# Reading the interface between a minibinder and a Leptospira PIN domain

The starting design is a 67-residue minibinder that lays two helices and the loop between them against a PIN domain-containing protein from Leptospira. Every structure and every effect on binding described here comes from computation, not experiment.

Target sequence: MLKVLLDTNIYISAILFNGKPKVVLQDLIDEIFIGFISNEIIDEIEETLSKPKFKLPNDFIQYTISEIRSSTTIIKNKPLKEYLNLRDRDDFHILETAFSADVDFLITGDKDLLALEKIKEFRIITPDEYLRIKEELS

Starting design: QRPLTPEEARRRENFKAALDLLNYLIKALGLGPVEEEDPDEEEFKFTPESLKIVKQAFKDYFESMKQ

The predicted pose of the binder on its target:
Amino acid sequence: MLKVLLDTNIYISAILFNGKPKVVLQDLIDEIFIGFISNEIIDEIEETLSKPKFKLPNDFIQYTISEIRSSTTIIKNKPLKEYLNLRDRDDFHILETAFSADVDFLITGDKDLLALEKIKEFRIITPDEYLRIKEELS
Amino acid sequence: QRPLTPEEARRRENFKAALDLLNYLIKALGLGPVEEEDPDEEEFKFTPESLKIVKQAFKDYFESMKQ
């Protein structure tokens, strides 16, 4: 079974809009793959959803966070010392989570992360690439 | 994939339904689509009226889940 990490913005896009990220989140909920997450990512999701510009009901935000925790395996990050030239990135903790969880895929829309293509044993892909890979495996 | 208990299956379906409700309300109220991969570039066009509708819809939904 595939092991997958979603970056924060994939969760946000999946929750707020009806596109390919939502299909990825539905597959996570249905345990089509094993979803990993860190407390740092959970905190970022909650913080982002709580921004005044979204005006989401607090009950919905708290419910969503609870269900994400229930649908995922929470991983404590280990330092990713092998790629110290990447440490200056604000999203470096996402790479550390992917490494710490030994995932097959990191799913993101971040062009700078996608440009790395692969770090050790995991690939960095878009939601569209995930769906194409899923179709090929079926 | 292990068999789900009835409670686990209901929980998964409830979460997916709550996400569908939000997406439905965003579309039905004309709050506008945001690009799928970049939600931070566009703000939702909530008005006081549409915000009240969204809050009431989720209040009703969560109350129905208790039954």
């Amino acid at each position: 079974m595939l092991k997958v990490l979603l970056d924060t913005n994939i969760y946000i896009s999946a929750i707020l809009f009806n596109g390919k990220p939502k299909v990825v989140l539905q597959d996570l909920i249905d345990e089509i793959f094993i979803g990993f997450i860190s407390n740092e990512i959970i905190d970022e999701i909650e913080e982002t959803l709580s921004k005044p510009k979204f005006k989401l009901p607090n009950d919905f935000i708290q419910y969503t966070i609870s269900e994400i925790r229930s649908s995922t395996t929470i991983i404590k990050n280990k330092p990713l010392k092998e790629y110290l030239n990447l440490r200056d990135r604000d999203d470096f903790h996402i790479l550390e989570t992917a490494f710490s969880a030994d995932v097959d895929f990191l799913i993101t829309g971040d062009k700078d992360l996608l440009a790395l293509e692969k770090i050790k044993e995991f690939r960095i892909i878009t939601p569209d690439e995930y769906l194409r890979i899923k179709e090929e495996l079926s | 994939q292990r068999p789900l208990t009835p409670e686990e299956a209901r929980r998964r379906e409830n979460f997916k339904a709550a996400l569908d409700l939000l997406n439905y309300l965003i579309k039905a109220l004309g709050l506008g689509p945001v690009e799928e991969e970049d939600p931070d570039e566009e703000e939702f066009k909530f008005t006081p009226e549409s915000l009240k509708i969204v809050k009431q819809a989720f209040k009703d939904y969560f109350e129905s889940m208790k039954q």

The binder's first helix sets F15 among target residues I29, Y63, T64, E67 and I68, and continues this largely hydrophobic face with A18, L19 and L22. Alongside them, binder R11, R12, K16 and D20 form salt bridges with target E67, E31, D30 and K22, respectively. The connecting loop places F44 against target L16, F17 and F54, while the second helix brings F58 and F62 onto target F60.

Each variant is compared with the reference, meaning the best design so far, which is initially the starting design. Substitutions always refer to the binder.

## The aromatic contacts of the two helices

In variant Q1K+F15H, predicted target binding is greatly diminished. Binder Q1 only grazes target E31, whereas F15 is surrounded by target side chains, and the variant cannot be placed on the target reliably. The more polar histidine is the likelier cause, but this pair alone cannot separate the two substitutions.

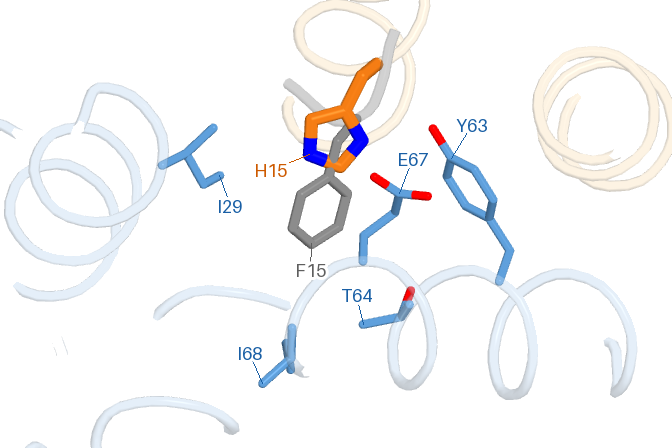
F15H near target I29, Y63, T64, E67 and I68, with the variant laid onto the reference pose, the old side chain in gray, the new one in orange and target residues in blue. The close-ups each come from a single predicted structure, whose polar contacts are dashed; the discussion ignores those that don't recur across predictions.

Judged against the reference, F58L confers weaker predicted binding. The leucine still meets target F60 and also reaches P57, but binder N14 and A18 lose their contacts with target Y63, and binder P39 leaves target F17. The broad aromatic ring may seat the helices in a way that a smaller hydrophobic group cannot.

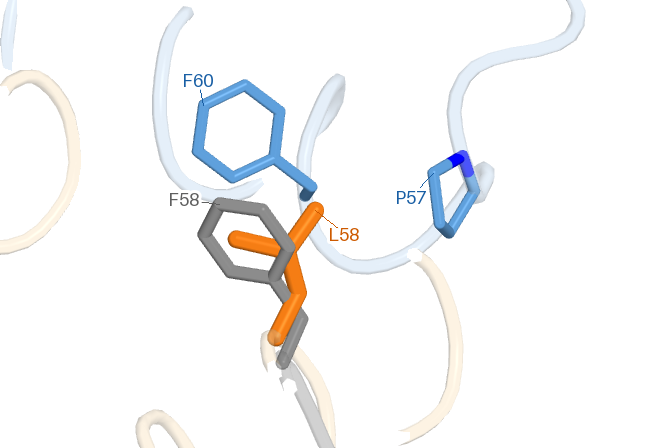
F58L beside target P57 and F60.

Within the binder, F62W decreases the modelled affinity for the target. Phenylalanine lies against target D59, F60 and Y63, while tryptophan keeps only Y63. Contacts elsewhere shift in both directions. The larger ring system probably fits this surface less well, even though it preserves aromatic character.

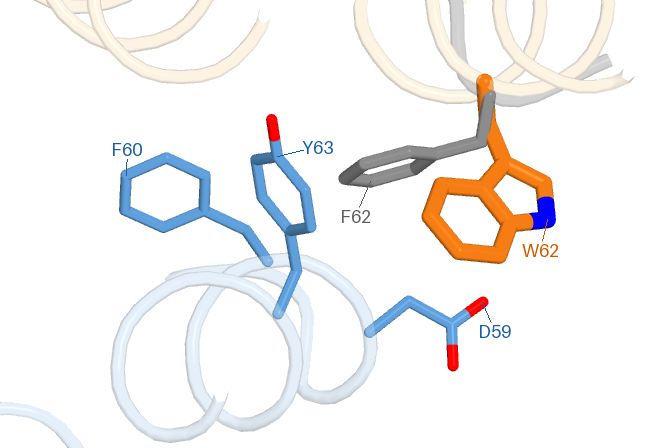
F62W with target D59, F60 and Y63.

The computed verdict on A18K is that it strongly destabilizes binding. Alanine rests its methyl group on target Y63, and with lysine there is no dependable bound arrangement. A long, charged side chain likely has too little room where the helix passes so close to the target.

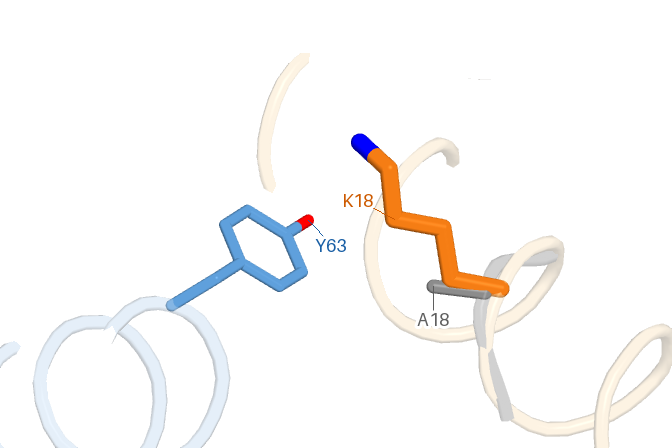
A18K next to target Y63.

## The polar rim and the connecting loop

Introduce D20F and what you get is essentially no shift in predicted binding. The salt bridge to target K22 disappears, and the phenylalanine finds no lasting partner. That bridge seems to contribute little, as is common for charge pairs exposed to water. The reference keeps D20.

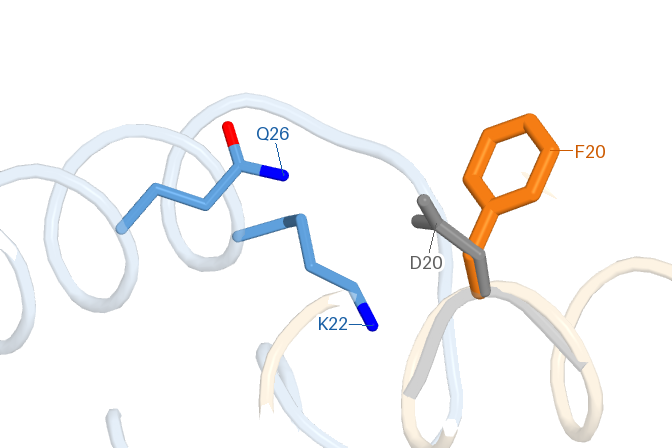
D20F near target K22 and Q26.

V34G+F44P is a predicted loss for binding. Binder position 34 skims target F17 with either residue, but proline at 44 gives up the phenylalanine's contacts with target L16, F17 and F54. Losing that hydrophobic cover is a plausible cause, although both substitutions could alter the loop's shape and neither is tested alone.

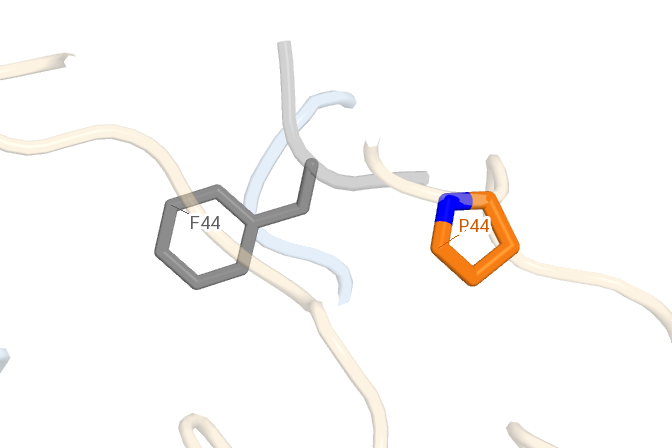
F44P, with the old binder laid onto the new pose and no target residue near enough to draw.

## The first helix and the N-terminus

With F15H alone, computed target binding is greatly diminished. The model no longer settles on a trustworthy pose, so this substitution is sufficient to account for the result of Q1K+F15H. Histidine is flat like phenylalanine, but its ring nitrogens are probably poorly suited to the hydrophobic surface around target I29 and I68.

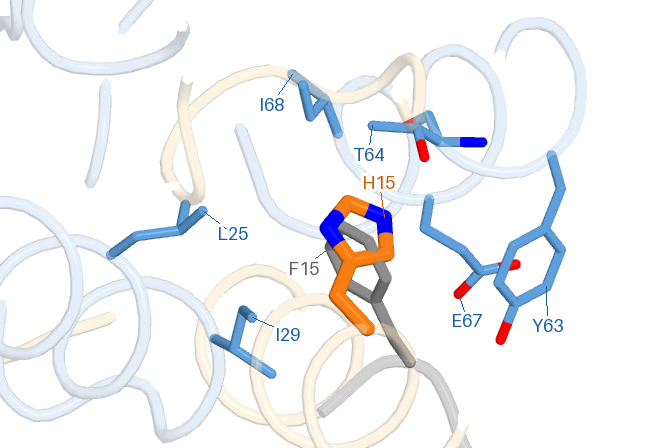
F15H laid onto the reference pose, among target L25, I29, Y63, T64, E67 and I68.

Compared with the reference, Q1K confers no appreciable change in predicted binding. The binder's first residue trades a glancing contact with target E31 for packing against target M1. A chain end is often mobile, which may explain the indifference, and the substitution is not carried forward.

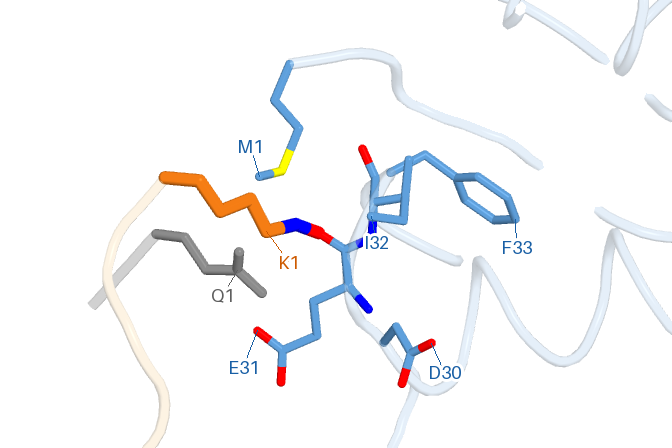
Q1K with target M1, D30, E31, I32 and F33.

The R11L substitution lowers the binder's expected affinity. Arginine lies along target E67, pairs with its charge and hydrogen-bonds to target S70. Leucine can make neither polar interaction and only brushes target Y63 and E67. Neighboring binder R12 picks up contacts with target S70 and S71, apparently without making up the difference.

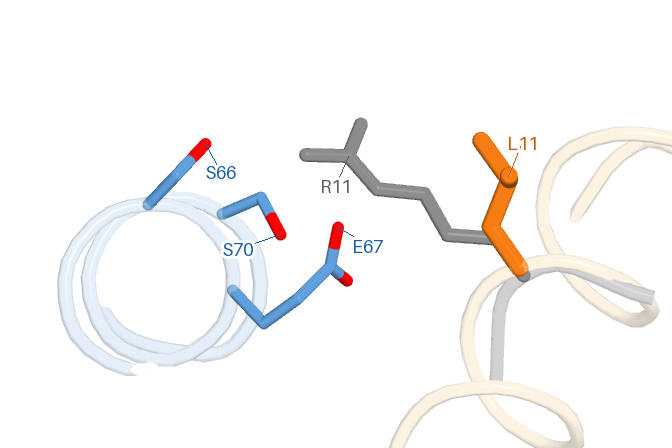
R11L beside target S66, E67 and S70.

## The hydrophobic face of the helices

For L19D, the prediction is a large destabilization of binding. Leucine nestles against target I15, while the aspartate variant has no well-defined position on the target. Burying a carboxylate means stripping away its water, a cost this nonpolar contact is unlikely to repay.

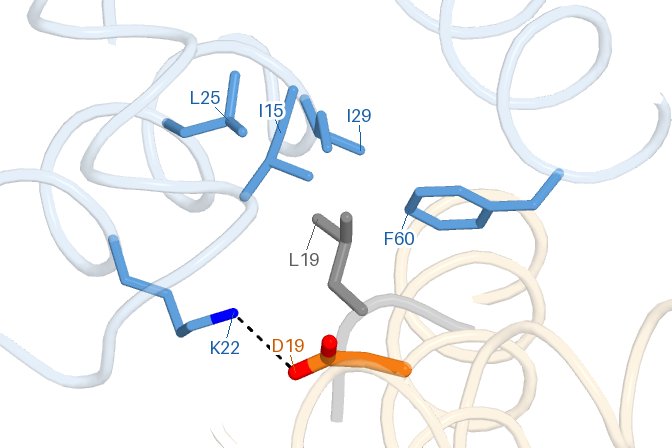
L19D among target I15, K22, L25, I29 and F60.

Introduce F15A+D20N and the result is a steep decline in modelled binding. Alanine removes the ring that fills the space between target I29 and Y63, asparagine removes the charge facing target K22, and no reliable complex emerges. Since D20F is tolerated, suspicion falls on F15A, though it is not isolated here.

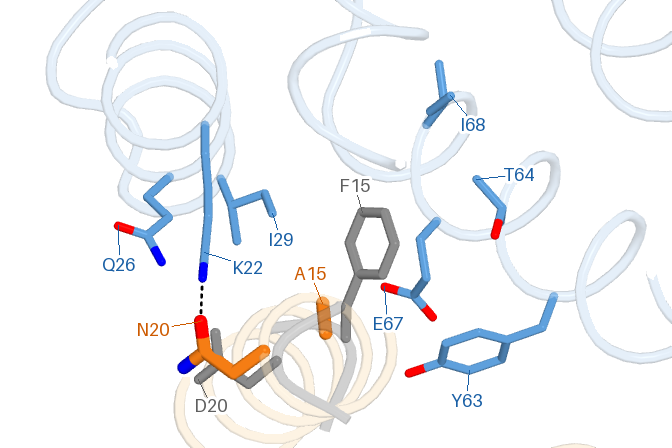
F15A+D20N with target K22, Q26, I29, Y63, T64, E67 and I68.

F15I is a large loss for predicted binding. Isoleucine is thoroughly hydrophobic, yet it too leaves the binder's placement uncertain. Taken with the histidine result, this suggests that the site needs both the flat shape and the nonpolar character of phenylalanine.

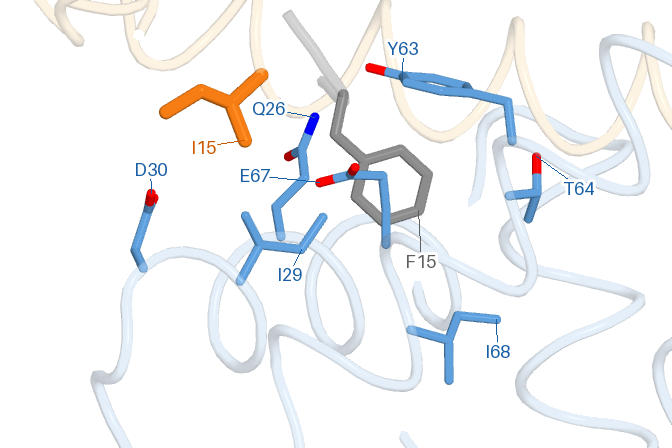
F15I laid onto the reference pose, near target Q26, I29, D30, Y63, T64, E67 and I68.

In variant F58D, target binding is predicted to be sharply diminished. A short, charged group replaces the ring that meets target F60, and the model offers no convincing bound structure. The graded response at this position makes chemical sense if leucine preserves some of the hydrophobic packing and aspartate forfeits it.

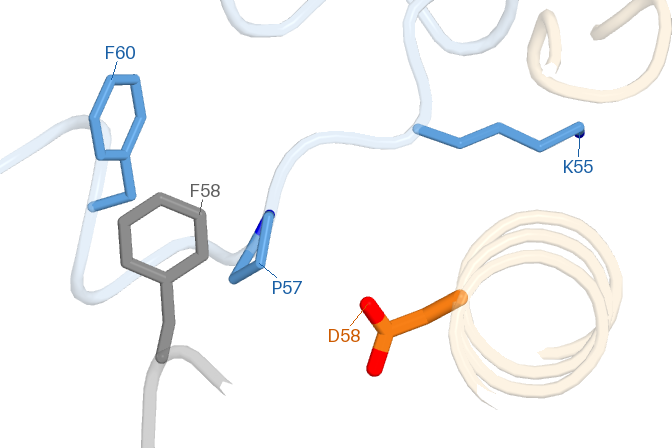
F58D laid onto the reference pose, with target K55, P57 and F60.

## The target's acidic edge

Judged against the reference, R11H probably confers weaker binding in the model. Like leucine, histidine makes only slight contact with target Y63 and E67, without the salt bridge or the hydrogen bond to target S70. Both variants suggest that arginine's reach and positive charge are useful here.

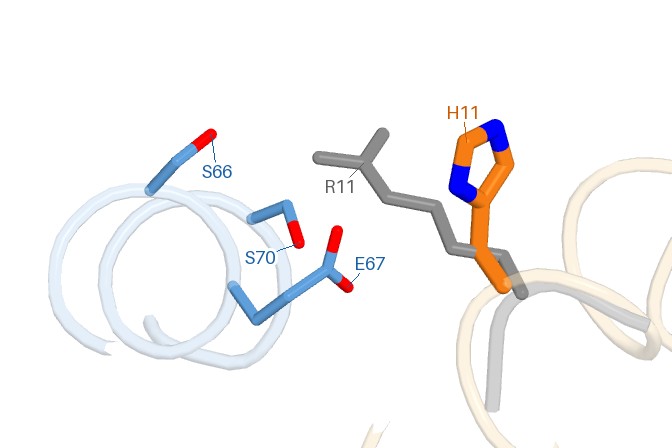
R11H near target S66, E67 and S70.

Within the binder, L4F+R12K increases predicted affinity for the target. Binder L4 has no consistent target contact, whereas phenylalanine lies against target D30 and E31. Lysine at 12 retains arginine's hydrogen bond to the target I29 backbone and its salt bridge with target E31, while trading packing on E31 for a hydrogen bond to target S71. The added surface at position 4 may help, but neither substitution can be credited alone. Both are carried into the new reference.

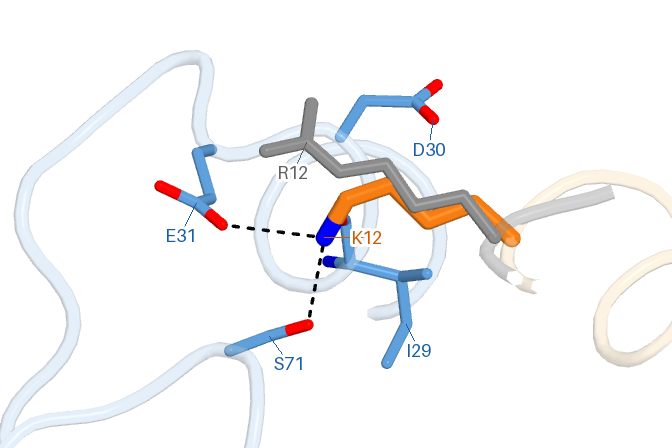
R12K with target I29, D30, E31 and S71.

## The connecting loop and the start of the second helix

The computed verdict on E37G is that it strongly stabilizes binding. In the reference, the glutamate touches target K20 and forms a salt bridge with it. Glycine gives that up and only grazes target S13 and F17, but its neighbors engage. Binder V34 and E35 form backbone-to-backbone hydrogen bonds with target N18 and G19, respectively, and binder P39 regains a contact with target F17 that the previous variant lacks.

Glycine can adopt backbone angles that other residues resist, so it may let the loop lie closer to the target. That appears to outweigh the lost bridge, along with the lost packing of binder I26 on target L16 and binder K55 on target P57. E37G joins the reference.

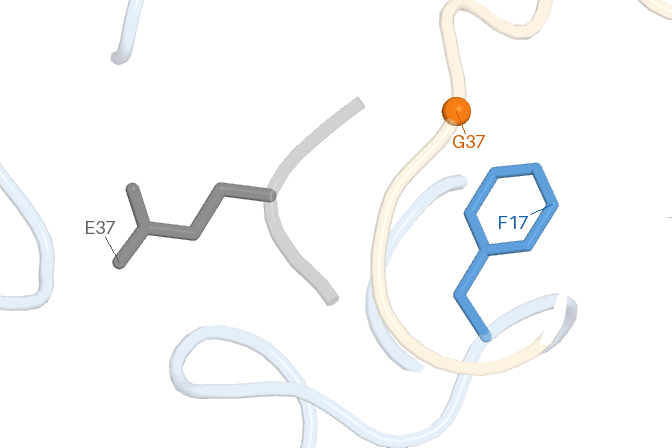
E37G near target F17, with the old binder laid onto the new pose.

Introduce L51I and predicted binding stays about where it is. Both isomers rest against target K55, whose hydrocarbon stem seems to accept either shape. Binder F44 gains a contact with target F17 to no clear benefit, and the reference keeps L51.

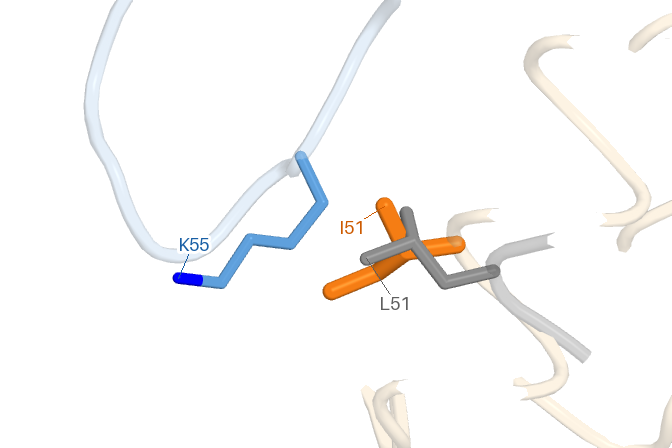
L51I beside target K55.

E42V is a predicted gain for binding. Glutamate touches target F17, while valine meets both F17 and F54. A compact, nonpolar side chain likely suits those two rings better than a charged one. Other contacts shift as well: binder F15 gains packing on target I68, for example, and binder D20 loses its bridge to target K22. E42V is carried forward.

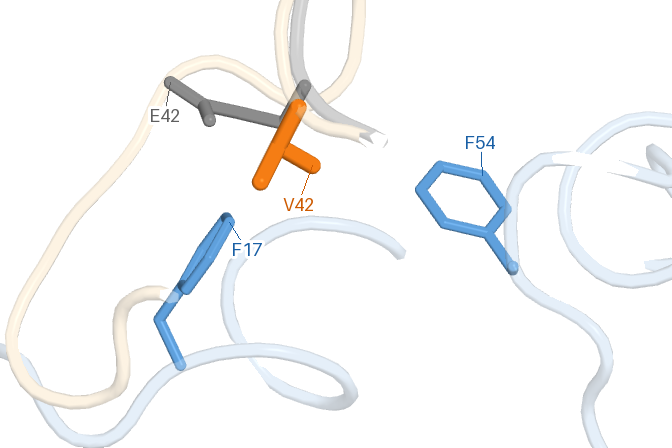
E42V with target F17 and F54.

## The first helix beside target D30

With E13H+K16V, modelled target binding is preserved. Histidine removes a negative charge close to target D30 and makes no lasting contact of its own. Valine keeps the lysine's contact with target I29 but loses target Q26 and the salt bridge to D30. Relief of a repulsion may offset loss of an attraction, or both may matter little. The pair is not adopted.

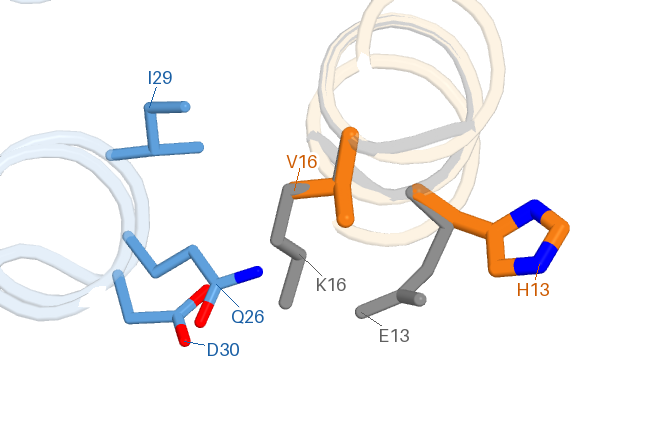
E13H+K16V near target Q26, I29 and D30.

## The interface as a whole

The best design carries L4F+R12K+E37G+E42V. It is predicted to bind far better than the start, and its interface is modelled with confidence.

Final design: QRPFTPEEARRKENFKAALDLLNYLIKALGLGPVEEGDPDEVEFKFTPESLKIVKQAFKDYFESMKQ

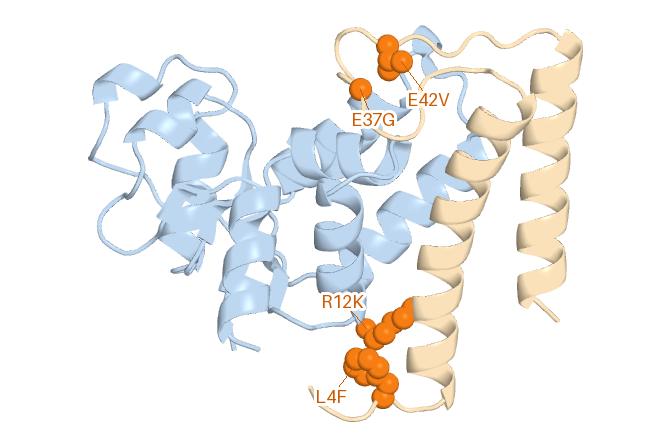
The final complex, with the target in pale blue, the binder in pale orange and the side chains that differ from the start as orange spheres.

The predictions favor a closely fitted hydrophobic center. On the binder, that means phenylalanine at 15 against target I29 and I68, leucine at 19 against target I15, a small alanine at 18 beside target Y63, and phenylalanines at 58 and 62 on target F60. At the edge, they favor arginine at 11 for target E67, and binder F4 together with K12 near target D30 and E31. In the loop, they favor glycine at 37, which appears to permit backbone pairing with target N18 and G19, and nonpolar cover for target F17 and F54 from binder V42 and probably F44.

The substitutions to avoid, by the same predictions, are those that put a charge into the hydrophobic face, swap its phenylalanines for smaller, larger or more polar side chains, or take away the long cation at 11. Salt bridges need judging individually: the model does better with binder R11 in place, is indifferent to losing D20, and much prefers glycine to the paired charge at 37.